The target was YtrA, an HTH-type transcriptional repressor from Actinomycetota.

Target sequence: MIHFTVSPSSGVPPYLQLVHQVEQAIRLGHLTRGDRLPTVKEVARMVAVNPNTVLKAYRELEHKGLAQGRPGRGTFVAAEAADPVPEARLRELQDSLAGWIRSARAAGLDADGMTGLFTAALTDTTSKGDDV

Starting minibinder: MSEKTIEFNKKVEGYLNEIAEEIKGTDIRVMAIFDDDGSAELIVYALDNGEERLISQIYLSEKYSEEYNKKLVEEMKETVRKAKAERAAQ

All structures and outcomes here were predicted by computer, and none was tested experimentally.

The first trial, Y64I, replaced the binder's Tyr64, a loop residue that hydrogen-bonded to the target's Asn50. Under this variant, interaction with the target was predicted to be strongly disfavoured. The binder could no longer be placed on the target with confidence, and the starting design remained the current lead. Isoleucine is shorter than tyrosine and branches next to the backbone, so it may have been a poor substitute for a flat ring.

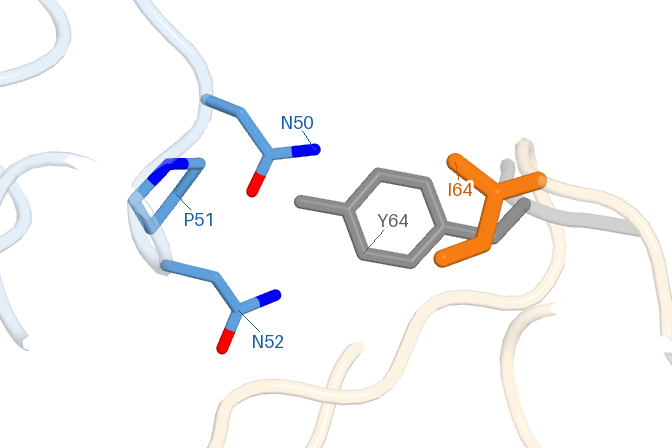
Y64I beside the target's Asn50, Pro51 and Asn52, with the old side chain in gray, the new one in orange and target residues in blue. Dashes in these pictures mark polar contacts in a single prediction; the text follows the consensus of the predictions, so the two can differ.

I58Q changed Ile58 in the binder's third strand, which only grazed the target's Asn52 and Leu55. Predicted binding after I58Q: sharply reduced. No reliable complex emerged, and the mutation was dropped. Such faint contacts hardly explained the loss. Isoleucine suits β-strands and hydrophobic cores, so glutamine may have unsettled the binder's own structure.

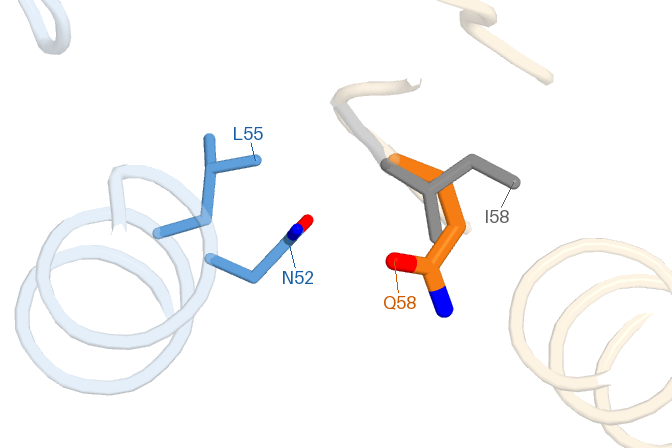
I58Q overlaid on the earlier design's pose, with the target's Asn52 and Leu55.

K71E reversed the charge of Lys71, which sat in the binder's second helix without any lasting contact with the target. Introducing K71E was predicted to raise binding, and this variant became the current lead. Glu71 made no lasting contact either, so the gain had no direct explanation. A more negative binder may have suited a target site bearing Lys41, Arg59 and Arg73, or the glutamate may have steadied the binder's helix.

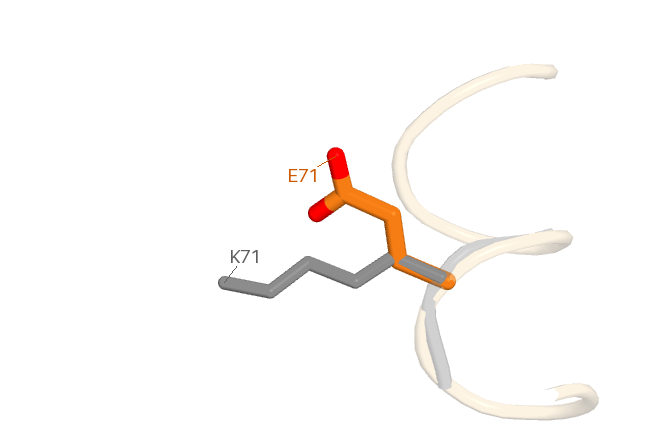
K71E, with no target residue near enough to be drawn.

S39R altered Ser39 in the binder's second strand, which in the current lead just brushed the target's Lys41. Under the S39R variant, the modelled interaction was heavily disfavoured. Its docking was too uncertain to interpret, and serine was kept. Arginine would have brought bulk and positive charge close to a lysine that already formed salt bridges with the binder's Asp35 and Asp37, probably disturbing that arrangement.

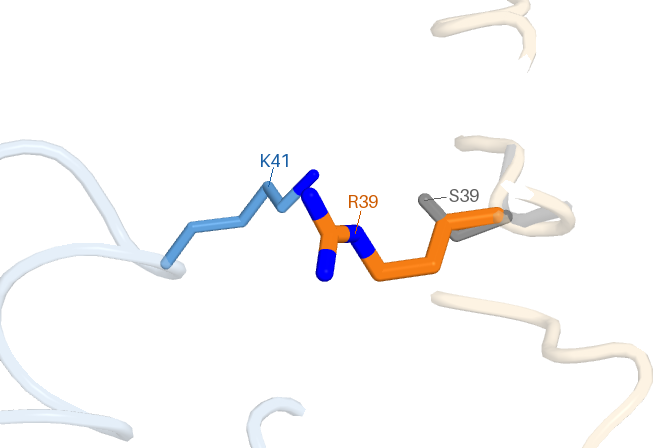
S39R superimposed on the earlier design's pose, next to the target's Lys41.

Y64W put a larger aromatic group in place of the binder's Tyr64, the hydrogen-bond partner of the target's Asn50. Expected binding after Y64W: reduced, so the current lead stood. Trp64 lay against the target's Asn50 and Pro51 without the hydrogen bond. The binder's Leu54 also reached the target's Gly69, and its Tyr59 reached the target's Val40 and Leu55. The extra packing brought no net benefit, perhaps because the binder had to shift to accommodate the double ring.

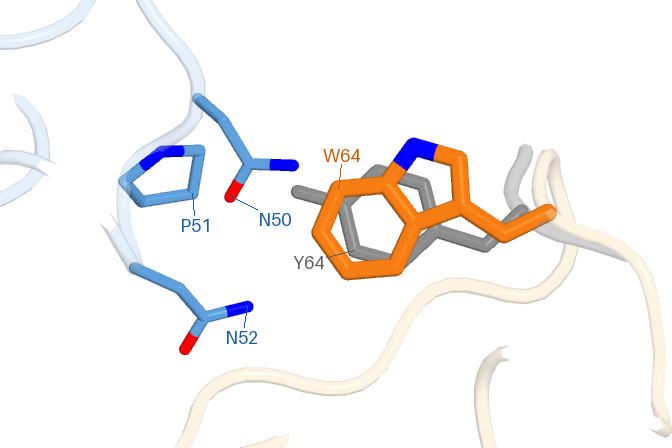
Y64W with the target's Asn50, Pro51 and Asn52.

Y59P replaced Tyr59 in the binder's third strand. This residue rested against the target's Lys41 and Pro51 and made a backbone hydrogen bond to the target's Asn52. Introducing Y59P was predicted to lower binding severely. It left no dependable binding pose and was discarded. Proline lacks both the aromatic surface and a backbone NH, and it tends to distort strands, so packing and backbone geometry could have suffered together.

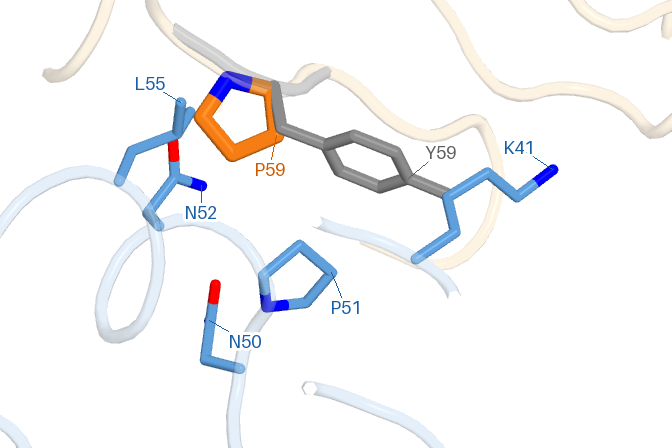
Y59P laid over the earlier design's pose, with the target's Lys41, Asn50, Pro51, Asn52 and Leu55.

I58K placed a positive charge at the binder's Ile58, on the fringe of the target's Asn52 and Leu55. Under I58K, the computed interaction was strongly disfavoured. The position of the binder became uncertain, and isoleucine was retained. Since neutral glutamine had also fared badly, charge alone was an unlikely cause. The shared loss of a hydrophobic, strand-favouring side chain fitted better.

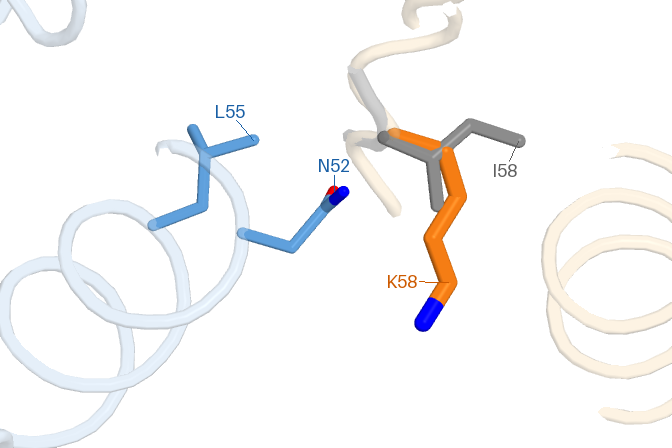
I58K mapped onto the earlier design's pose, near the target's Asn52 and Leu55.

M31R changed Met31 in the binder's first strand, which packed against the target's Pro71 together with the binder's Ile43, Tyr45 and Glu52. Predicted binding after M31R: greatly reduced, leaving the current lead in place. Arg31 only skimmed the target's Pro71 and Gly72, and the binder's Glu52 lost a salt bridge to the target's Arg73. New packing by the binder's Leu54 on the target's Pro71, and by its Tyr59 on the target's Val40 and Leu55, did not compensate. A charged group was probably a poor neighbour for the nonpolar proline ring, and it may also have competed with Arg73 for the glutamate.

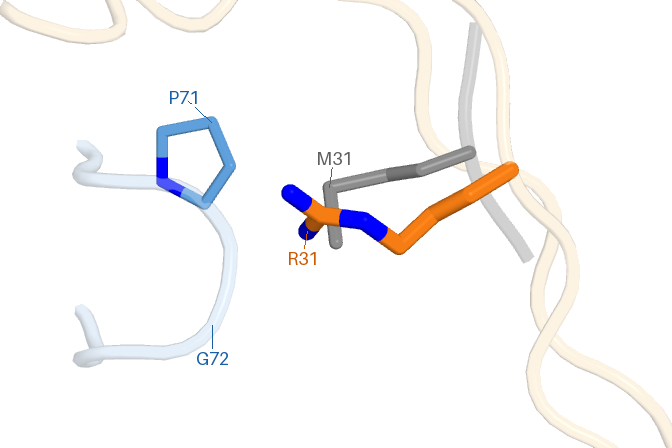
M31R beside the target's Pro71 and Gly72.

S39T added a methyl group to the binder's Ser39, at the edge of the target's Lys41. Introducing S39T lowered predicted binding, and it was not carried forward. Thr39 did form a hydrogen bond to that lysine, so the contacts did not account for the decline. Taken with the arginine result, it suggested that this position had little room for anything larger than serine.

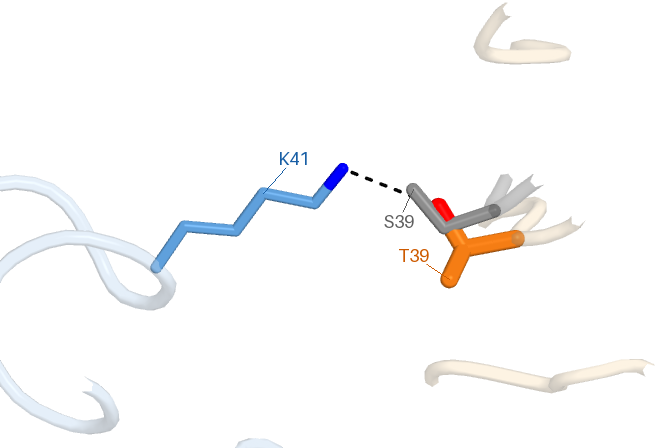
S39T next to the target's Lys41.

Y64F removed the hydroxyl from the binder's Tyr64, which hydrogen-bonded to the target's Asn50. Under the Y64F variant, interaction with the target was predicted to be favoured, and the current lead became K71E/Y64F. Phe64 made only light contact with the target's Asn50, Pro51 and Asn52. Further along the interface, the target's Arg59 gained packing from the binder's Leu54 and a hydrogen bond from its Gln57. The hydroxyl thus appeared dispensable, and its removal may have let the third strand settle more closely. Given the isoleucine and tryptophan results, a single aromatic ring seemed to be the best fit for this loop.

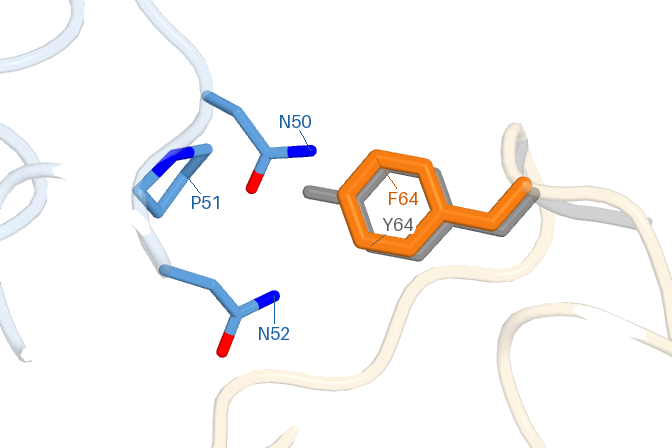
Y64F with the target's Asn50, Pro51 and Asn52.

E41L made a hydrophobic substitution at Glu41 in the binder's second strand, which had no consistent contact with the target. Modelled binding after E41L: reduced, and glutamate was kept. Leu41 packed against the target's Leu55, but the binder's Leu54 traded the target's Arg59 for Gly69 and Pro71, and the binder's Gln57 lost its hydrogen bond to Arg59. The new leucine pairing may have been worth less than the contacts it displaced, and losing a negative charge near this basic surface could have added to the cost.

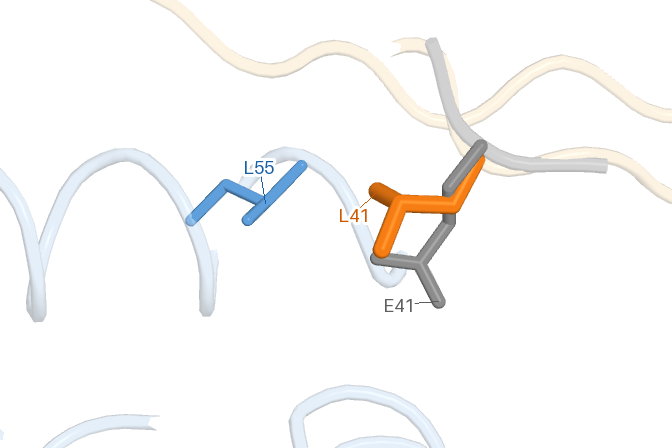
E41L and the target's Leu55.

M31V shortened the binder's Met31, one of the side chains around the target's Pro71. Introducing M31V was predicted to lower binding by a wide margin, and the current lead was unchanged. Val31 had no stable contact with the target, and the binder's Leu54 and Gln57 both let go of the target's Arg59. Being hydrophobic was apparently not enough here, as valine seemed too short to reach the proline.

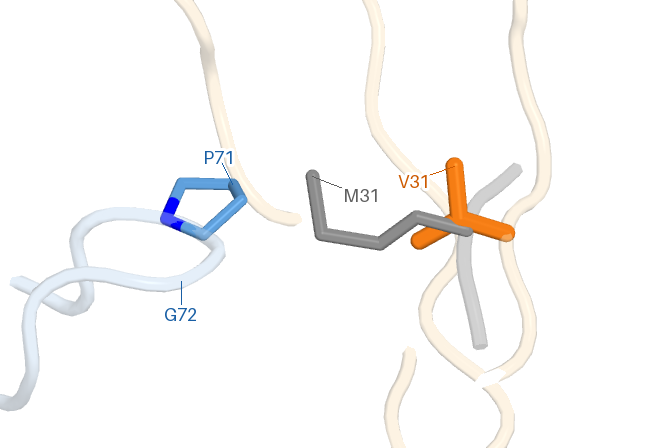
M31V near the target's Pro71 and Gly72.

Y45M exchanged Tyr45 in the binder's second strand, whose ring lay against the target's Pro71, for a flexible chain. Under Y45M, the predicted interaction was strongly disfavoured, so tyrosine stayed. Met45 still touched the proline, but the binder's Met31 and Glu52 no longer did, and the salt bridge from Glu52 to the target's Arg73 disappeared. This came despite a hydrogen bond from the binder's Ser39 to the target's Lys41 and added packing of the binder's Tyr59 on the target's Val40 and Leu55. Aromatic rings stack well against proline, and this one probably helped hold the surrounding residues in position.

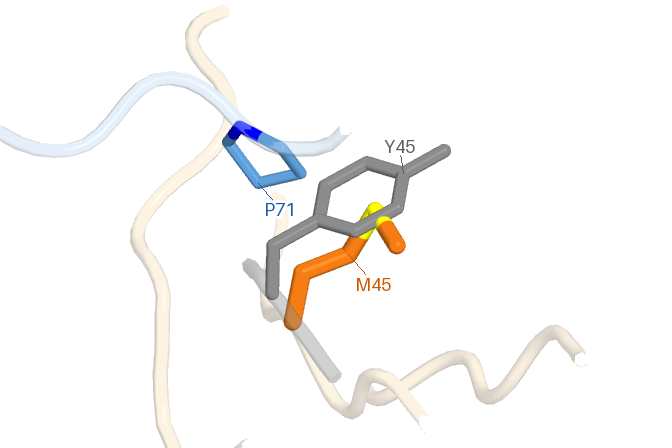
Y45M against the target's Pro71.

E13L replaced Glu13 in the binder's first helix, which did not regularly touch the target. Expected binding after E13L: about the same, and the mutation was not adopted. Leu13 likewise stayed off the target. The hydrogen bond between the binder's Gln57 and the target's Arg59 was lost with little apparent consequence, suggesting that it was not decisive alone. The result also indicated that not every negative charge on the binder mattered.

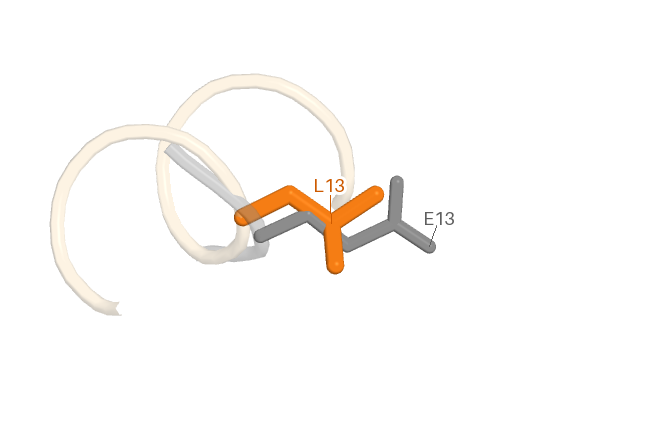
E13L, which had no target residue close enough to show.

M31F brought an aromatic ring to the binder's Met31, where the side chain leaned on the target's Pro71. Introducing M31F was predicted to leave binding roughly intact, and the current lead was retained. Phe31 covered both Pro71 and Gly72 of the target. The binder's Leu54 switched from the target's Arg59 to Gly69, and its Gln57 stopped hydrogen-bonding to Arg59, so gains and losses may have cancelled. Unlike arginine or valine, phenylalanine combined reach with a nonpolar surface, which was probably what the position required.

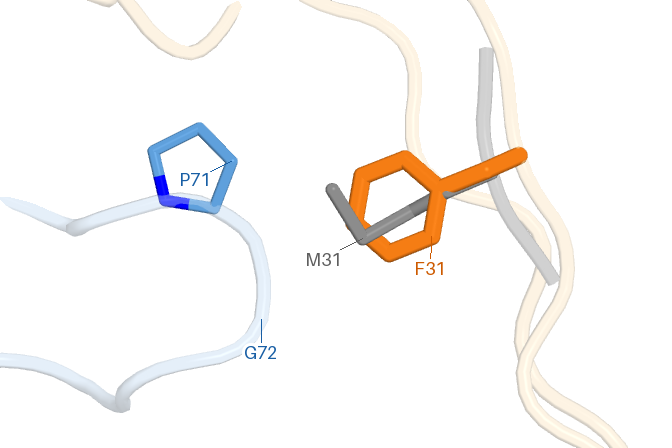
M31F with the target's Pro71 and Gly72.

Y59D put a short acidic side chain in place of the binder's Tyr59, which packed against the target's Lys41 and Pro51 and hydrogen-bonded through its backbone to the target's Asn52. Under the Y59D variant, interaction was predicted to be heavily disfavoured. No trustworthy complex was obtained, and the mutation was rejected. Aspartate kept the backbone NH and might in principle have paired with the lysine, yet it fared badly, as proline had. Both removed the ring and both suit strands poorly, so either factor could have been responsible.

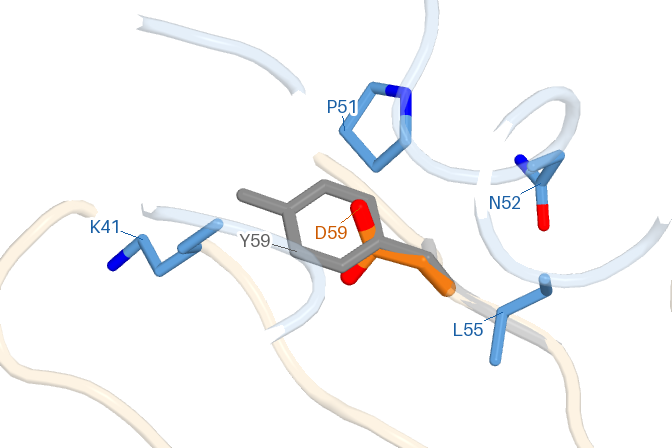
Y59D placed on the earlier design's pose, with the target's Lys41, Pro51, Asn52 and Leu55.

The best design overall was K71E/Y64F. It was predicted to bind far better than the starting design, and its interface was modelled with confidence.

Final sequence: MSEKTIEFNKKVEGYLNEIAEEIKGTDIRVMAIFDDDGSAELIVYALDNGEERLISQIYLSEKFSEEYNKELVEEMKETVRKAKAERAAQ

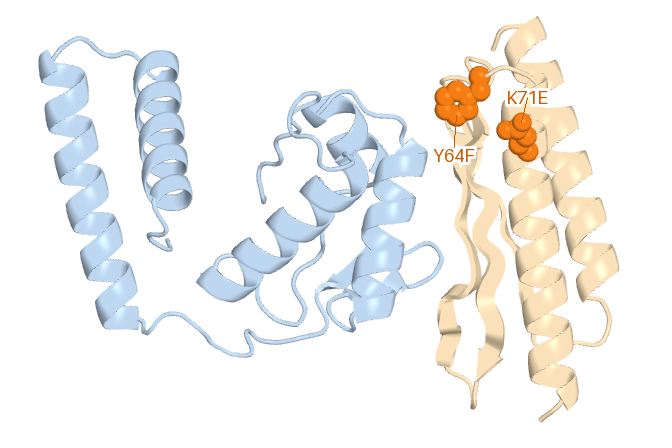
The whole final complex, with the target in pale blue, the binder in pale orange and the side chains changed by K71E/Y64F as orange spheres.

Against this target, the predictions favoured a binder that surrounded the target's Pro71 with nonpolar surface. That meant a large uncharged side chain at binder position 31 (methionine or phenylalanine) and the ring of Tyr45, backed by Ile43. At the target's Asn50, Pro51 and Asn52, they favoured tyrosine at binder position 59, with its backbone hydrogen bond, and phenylalanine at 64. The binder's Tyr68 hydrogen-bonded to Asn50 and its Leu72 packed against Asn52, although neither was varied.

The target's basic residues were met by partners that also went unvaried: the binder's Asp35 and Asp37 for Lys41, its Glu52 for Arg73, and its Leu54 and Gln57 for Arg59, with Gln57 also resting on the target's Leu55. Among binder positions with little or no direct contact, the predictions preferred a small serine at 39, isoleucine at 58, and glutamate at 41 and 71.

Changes to avoid, according to the predictions, were arginine near the target's Lys41 or Pro71, a short side chain at binder position 31, polar residues at 58, and loss of the ring at 45, 59 or 64. An extra contact was not in itself a reason to keep a mutation, since Trp64, Thr39 and Leu41 each gave the binder one while lowering predicted binding.